# Side-chain replacements in a minibinder against an ImmA/IrrE family metallo-endopeptidase

The target was an ImmA/IrrE family metallo-endopeptidase from an Acidobacteriota bacterium.

Target sequence: MKHFSLSRIREVFPEFNKRPITENDFWRACKRFRIIVKQLPLSVDGYCERRRGRYYILINSRLTGYKWLHTALHEFCHFLFDAPDQNENYVFYRRPYDRDSIRDGMKRTVEARERFADAFALIAMLPMPELERLAHEDLTENHELLRLCQERIKVRADYGL

Starting binder sequence: MKTFKEAVKEVIYFLGEDFGGKSLFEFLEKYEKGDPSLEEAREFYSLLRLARQIYFSKNGGPDNNPELYEKMKKVLNEFFKELEEAIKEEEEE

Predicted complex (target, then binder):
């Protein structure tokens, strides 16, 4: 069974899975942890790196709205759960791993970390109370939000949240 | 007419994993083994309402599958009544 450490997450986001975590919440968390956030044109949605003792989150400047926030929270999840156990100058890219460079076990671990970070971002953006609120709105023309809700519902099945 | 549980199972089967059916199926299993909490029932109702919108947004709206639309509408209405009754009973205690 897949598990979230809610106590660890809620030390940073006390309202996790109780109300939507906002862009302002993300900026405050980054300031608190001295994370350098850069927004610039990228070939990918975003990535994170640790360099000379500093942690960086880079977000594609073309992203807006839900896609921007999902990317930001996805990369912040890597800071919370993947960064403390890593050497300096580690870089996470948000794209498939090259199969030739990674053993199957290590490849599955990285893929599991990416799925976990996507799930984290979806729960943060669309907690169950928000899904309950949205269930009473007419979303038929909001295709992006409906797609996010569909993915969020799958996350609930996988993680029980 | 089929029982409420049988009607819910038909909707869940039709929706499949991609439209929230897995979460709905897990709730139904808990419901069959014992009463879910009021919170779980409210969550189930919300998920079913969203699943309907998700499904029909991708499948041509209600006109493309009017039988499924009416089944989902019936299930939602019946479940909502049960949920309202459960809420009232807890508030009166």
């Amino acid at each position: 069974m897949k598990h979230f450490s809610l106590s660890r997450i809620r030390e940073v986001f006390p309202e996790f899975n109780k109300r939507p975590i906002t862009e302002n919440d993300f900026w405050r968390a980054c300031k608190r942890f001295r994370i350098i956030v850069k927004q610039l044109p990228l070939s990918v949605d975003g990535y994170c790196e640790r360099r000379r003792g500093r942690y960086y989150i880079l977000i594609n400047s073309r992203l807006t709205g839900y896609k921007w926030l999902h990317t930001a929270l996805h990369e912040f999840c890597h800071f919370l759960f993947d960064a403390p156990d890593q050497n300096e100058n580690y870089v996470f890219y948000r794209r498939p791993y090259d199969r030739d460079s990674i053993r199957d076990g290590m490849k599955r671990t990285v893929e599991a970390r990416e799925r976990f970070a996507d799930a984290f971002a979806l729960i943060a953006m669309l907690p169950m109370p928000e899904l309950e609120r949205l269930a009473h709105e007419d979303l038929t023309e909001n295709h992006e939000l409906l797609r996010l809700c569909q993915e969020r519902i799958k996350v609930r099945a996988d993680y029980g949240l | 007419m089929k029982t409420f549980k049988e009607a819910v199972k038909e909707v869940i089967y039709f929706l499949g994993e991609d439209f929230g059916g897995k979460s709905l199926f897990e709730f139904l299993e808990k419901y069959e083994k014992g009463d879910p909490s009021l919170e779980e029932a409210r969550e189930f109702y919300s998920l079913l309402r969203l699943a309907r919108q998700i499904y029909f947004s991708k499948n041509g709206g209600p006109d493309n599958n009017p039988e499924l639309y009416e089944k989902m509408k019936k299930v939602l209405n019946e479940f909502f009544k049960e949920l309202e009754e459960a809420i009232k009973e807890e508030e009166e205690e």

All structures and binding effects described here were computed, and none was checked by experiment.

## D18->Q and I54->W

With D18->Q and I54->W in the binder, predicted binding was weaker. Position 18 kept its backbone hydrogen bond to target Q150. In helix 3, I54 had rested against target C149 and Q150, whereas the bulkier tryptophan met L146, R147 and Q150. Binder K58 also lost its hydrogen bond to Q150, possibly a consequence of that bulk. The starting design remained the parent sequence.

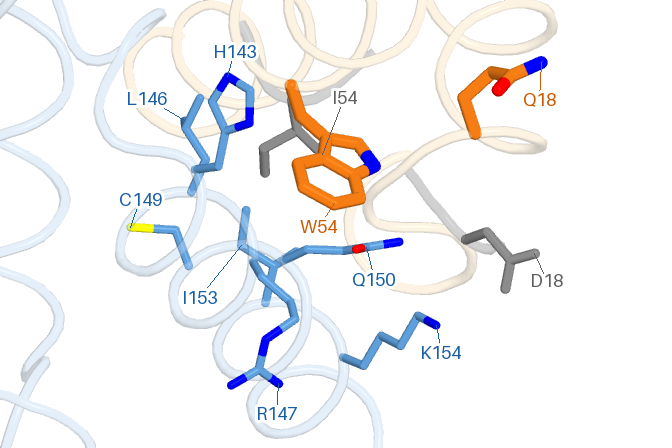
I54->W and D18->Q near target L146, R147, C149 and Q150, with old side chains gray, new ones orange and target residues blue. These views use one predicted model apiece and draw its polar contacts as dashes; the text counts only contacts that most of the models share.

## I54->R and K58->R

Replacing I54->R and K58->R brought a large predicted loss. R54 hydrogen-bonded to target Q150 but, like tryptophan, left C149 for L146 and R147. R58 made no lasting contact where lysine had bonded to Q150. Both variants at 54 thus gave up the same pair of interactions, and neither was kept.

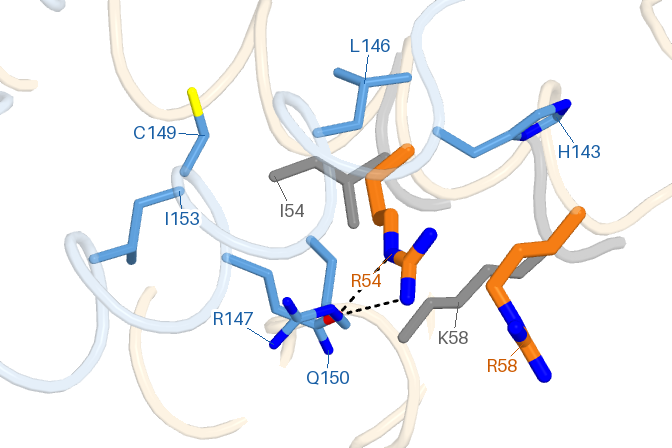
I54->R and K58->R beside target L146, R147, C149 and Q150.

## E17->D and L50->A

The variant with E17->D and L50->A underperformed badly in silico and was dropped. It could not be placed on the target with confidence. Binder E17 had only grazed target K154, while L50 had nestled among L131, L134 and A135. Losing most of that hydrophobic side chain was the likelier cause.

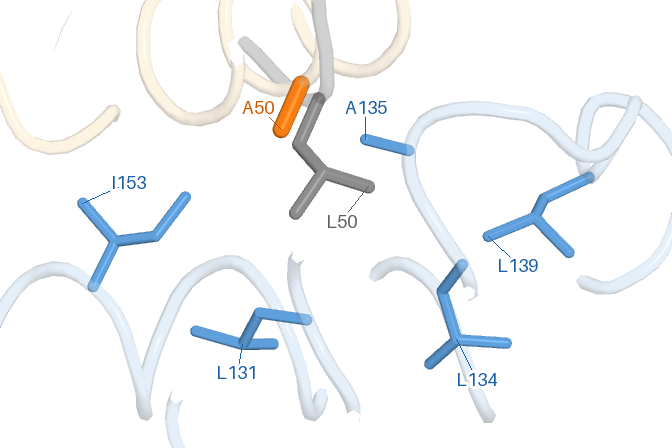
L50->A, laid onto the parent's pose, with target L131, L134 and A135.

## A7->T and R49->V

A7->T with R49->V left predicted binding essentially unchanged. Binder position 7 lay off the interface. Valine preserved the contact of R49 with target A135 but could not form its hydrogen bond to that residue's backbone, suggesting that the bond added little. The parent sequence was retained.

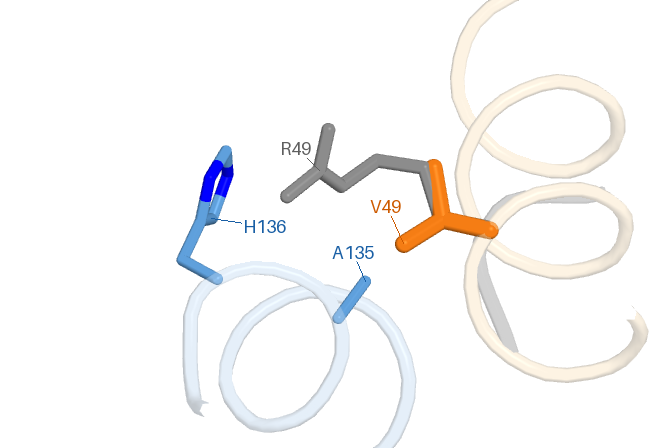
R49->V next to target A135 and H136.

## R42->K and R49->V

Pairing R42->K with R49->V gave neither a predicted gain nor a loss. V49 again touched target A135. Lysine gave up the salt bridge from R42 to target E132, and binder E39 lay near that same negative charge. This exposed ion pair appeared dispensable, though the variant was not adopted.

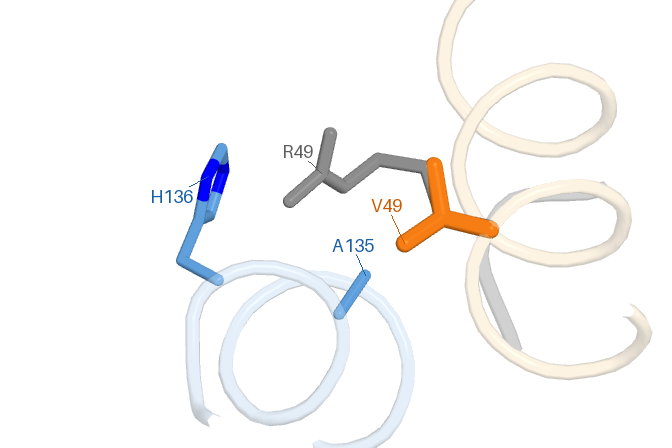
R49->V with target A135 and H136.

## E26->Q and R49->I

E26->Q and R49->I performed about as well as the parent sequence in silico and were not carried forward. In binder helix 2, E26 had scarcely reached target A157, while glutamine lay against it and donated a hydrogen bond to its backbone. I49, like valine, kept only the nonpolar contact with target A135.

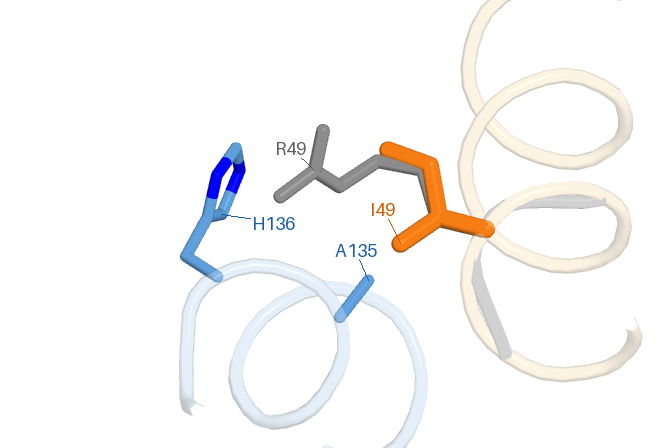
R49->I alongside target A135 and H136.

## S46->L, L47->M and R49->N

The variant carrying S46->L, L47->M and R49->N was expected to be a much weaker binder and was discarded. N49 preserved both interactions with target A135. Leucine at 46 reached beyond target E132 to L131, while M47 kept I153 but lost M128 and R156. Binder L50 and I54 also slipped off L134 and C149, respectively. Crowding at 46 or a poorer fit at 47 could have displaced the helix.

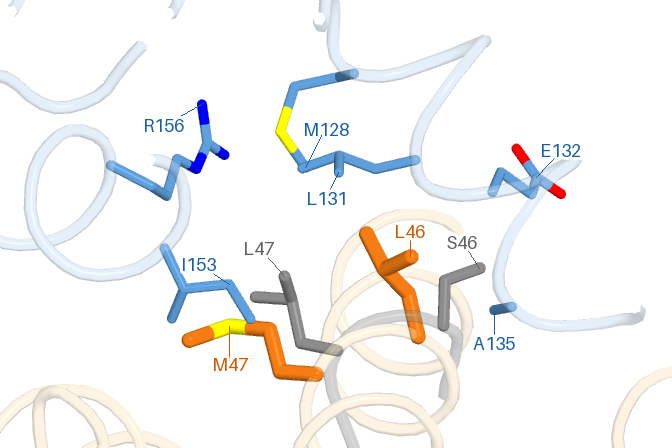
S46->L and L47->M among target M128, L131, E132, I153 and R156.

## D18->N and L50->K

Predicted binding was far weaker after D18->N and L50->K, so the parent sequence stayed. No reliable bound arrangement emerged. D18 had bonded to target Q150 through its backbone, which asparagine could also do. Lysine, however, would put a charge among target L131, L134 and A135, a more plausible source of trouble.

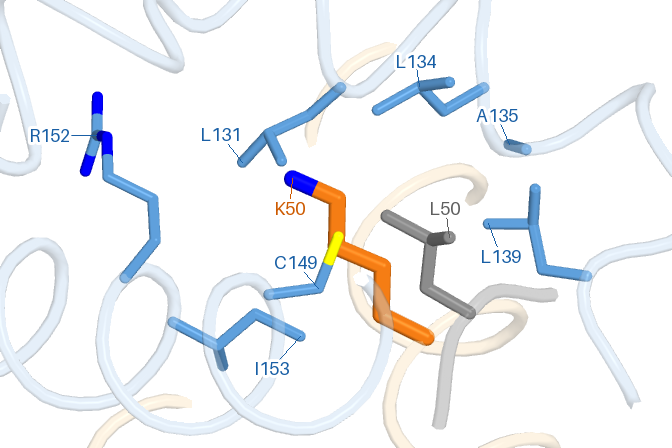
L50->K, superimposed on the parent's pose, near target L131, L134 and A135.

## R42->A and L50->F

A large predicted loss followed R42->A and L50->F, and both were set aside. The placement of the binder was again uncertain. Alanine removed the salt bridge to target E132, but that loss had been tolerated with lysine. Suspicion therefore fell on phenylalanine, whose rigid ring may not have fitted the hydrophobic site that held leucine.

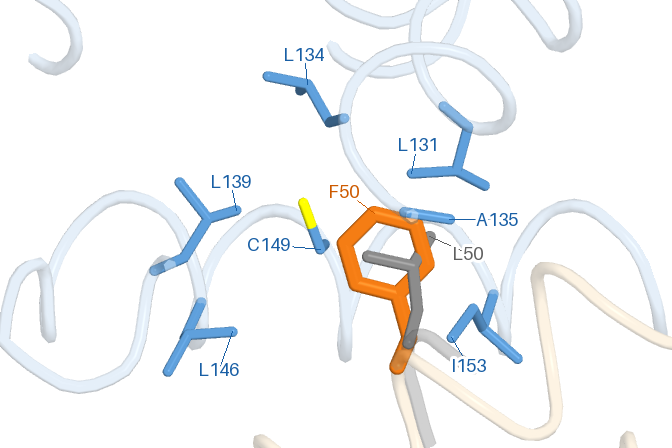
L50->F amid target L131, L134, A135 and L139.

## E26->Q and S46->A

Together, E26->Q and S46->A outperformed the starting design in silico and gave a new parent sequence. Q26 again bonded to the backbone of target A157. A46 kept the contact serine had made with target E132, and binder Y45 gained one with H136. Alanine favors helices and has no hydroxyl to bury. Since Q26 had brought no gain alongside I49, A46 may have mattered more, although neither was tested alone.

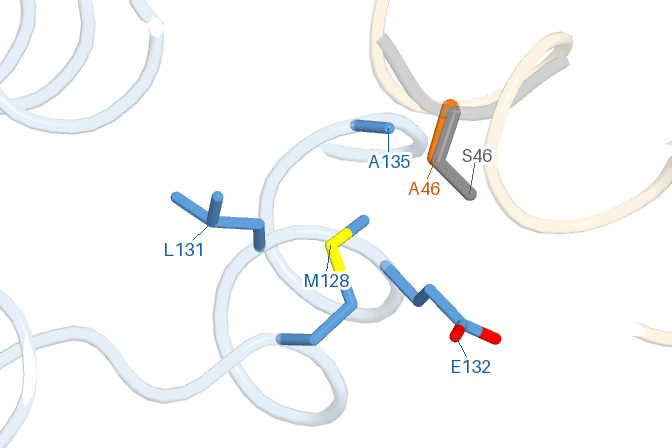
S46->A facing target L131, E132 and A135.

## F19->L and G21->L

Predicted binding was stronger with F19->L and G21->L, and this variant became the parent sequence. F19 had leaned on target Q150, whereas L19 formed a backbone hydrogen bond to it. In the adjoining loop, G21 had made no lasting contact, but leucine reached target I153, plausibly extending the hydrophobic interface. Binder Q53 and S57 gained contacts with L146 and H143, while K22 left A157 and L47 left R156.

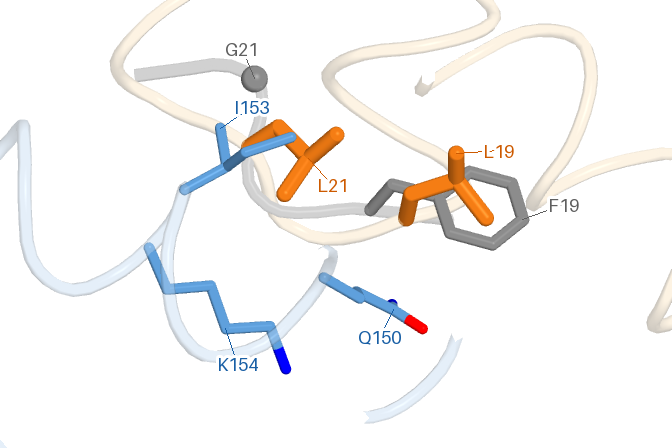
F19->L and G21->L by target Q150, I153 and K154.

## Q26->N and E43->Q

Q26->N and E43->Q made no appreciable difference to predicted binding and were not kept. The shorter N26 hardly reached target A157. Q43 stayed against target M128 and exchanged the salt bridge to R156 for a hydrogen bond. It also removed a negative charge near target E132, which may have offset the losses.

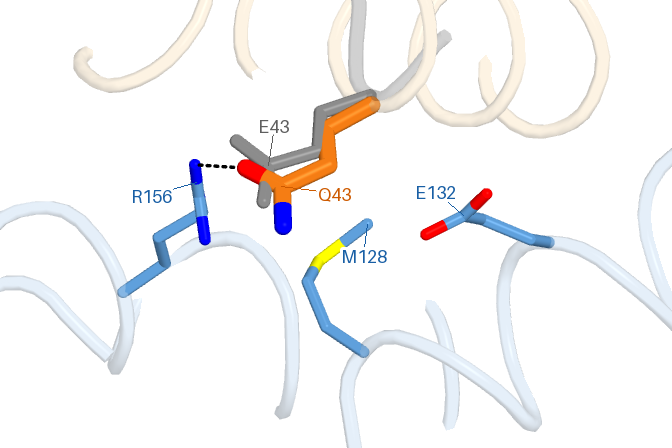
E43->Q with target M128, E132 and R156.

## F27->V and A46->I

With F27->V and A46->I, the binder underperformed by a wide margin in silico, leaving the parent sequence in place. Neither residue at 27 held a steady target contact, though valine might have loosened the binder's own fold. I46 touched target L131 and A135 as well as E132, but binder L47 lost M128 and Q26 lost A157. As with leucine, extra bulk at 46 may have disturbed the surrounding fit.

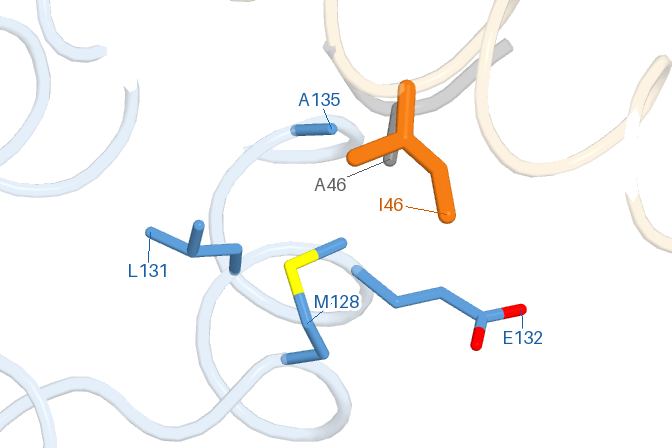
A46->I against target L131, E132 and A135.

## L19->A and Y45->N

L19->A and Y45->N were expected to make a far weaker binder and were rejected. A19 lost the backbone hydrogen bond to target Q150, and N45 lost the light touch of tyrosine on H136. Binder Q26 came away from A157, and R49 lost its bond to A135. These modest changes did not fully explain so large an effect.

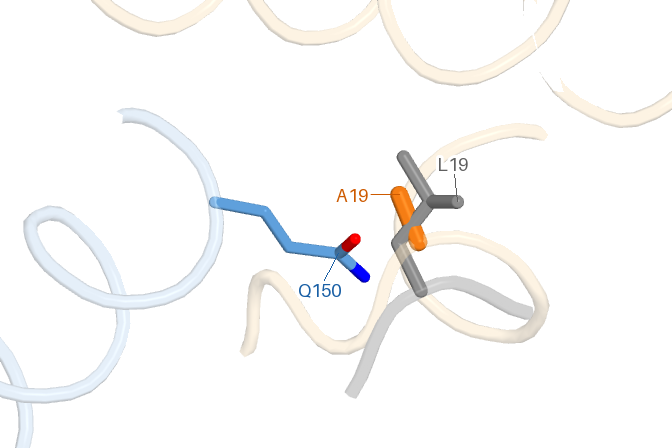
L19->A near target Q150.

## R42->K and A86->L

Predicted binding held level with R42->K and A86->L, so neither was retained. Here both arginine and lysine merely brushed target E132, and position 86, in binder helix 4, stayed clear of the target.

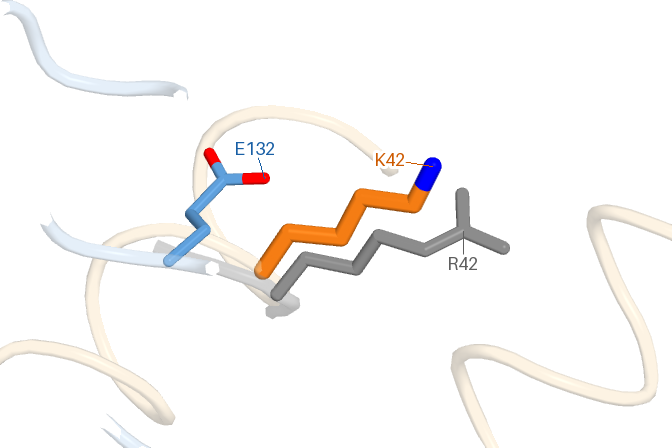
R42->K beside target E132.

## S23->A, N64->G and K81->R

S23->A, N64->G and K81->R yielded a predicted gain and formed the next parent sequence. S23 had hydrogen-bonded to the backbones of target I153 and A157, which alanine only skimmed, and binder S57 lost its bond to H143. Positions 64 and 81 lay away from the target. The contacts did not explain the gain, which might have reflected a more favorable binder conformation.

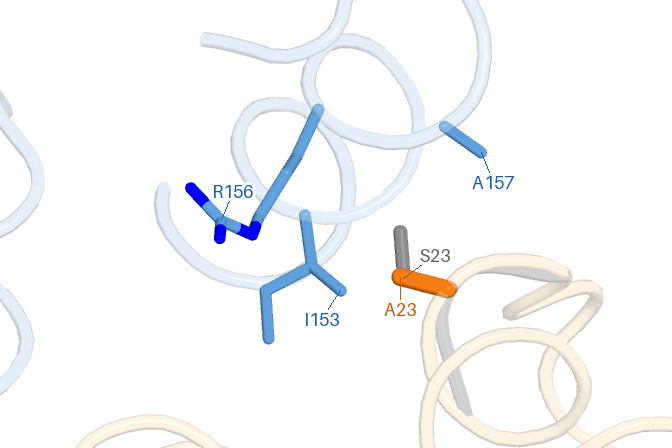
S23->A near target I153, R156 and A157.

## Y13->D and K22->R

The variant with Y13->D and K22->R was expected to bind about as well as the parent sequence and was not adopted. Binder position 13 stayed off the interface. K22 had barely met target A157, whereas arginine rested on it and formed a salt bridge with D158, perhaps too exposed to water to contribute much.

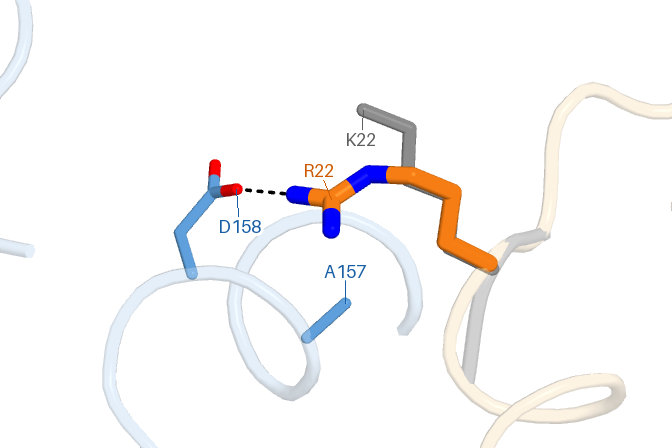
K22->R with target A157 and D158.

## The resulting design

The best design carried F19->L, G21->L, S23->A, E26->Q, S46->A, N64->G and K81->R. Its interface was modeled with confidence, and its predicted binding was far stronger than that of the starting design.

Final binder sequence: MKTFKEAVKEVIYFLGEDLGLKALFQFLEKYEKGDPSLEEAREFYALLRLARQIYFSKNGGPDGNPELYEKMKKVLNEFFRELEEAIKEEEEE

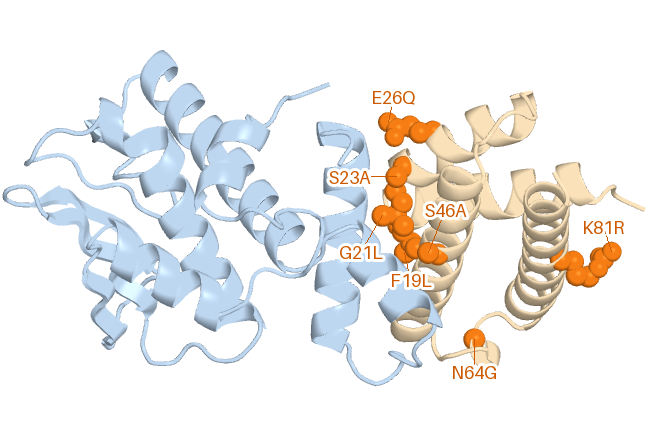
The whole final complex, with the target pale blue, the binder pale orange and side chains that differ from the start as orange spheres.

## What this target wants from a binder

The predictions favored a helix presenting medium-sized aliphatic side chains: binder L50 against target L131, L134 and A135, L47 against M128 and I153, and I54 against L146, C149 and Q150. They also favored a small residue at 46, with alanine in the best design. Binder Q53 and K58, hydrogen-bonded to the target's E137 and L139 backbone and to Q150, respectively, accompanied this core. Leucines at 19 and 21 were favored as a pair, with L21 covering target I153.

Binder positions 22, 26, 42, 43 and 49 appeared more permissive, and adding or removing peripheral salt bridges made little predicted difference. Because replacements came in groups, individual effects remained inferences. Even so, the predictions argued against a tiny, charged or aromatic residue at 50, bulk at 46, tryptophan or arginine at 54, and trimming 19 and 45 together.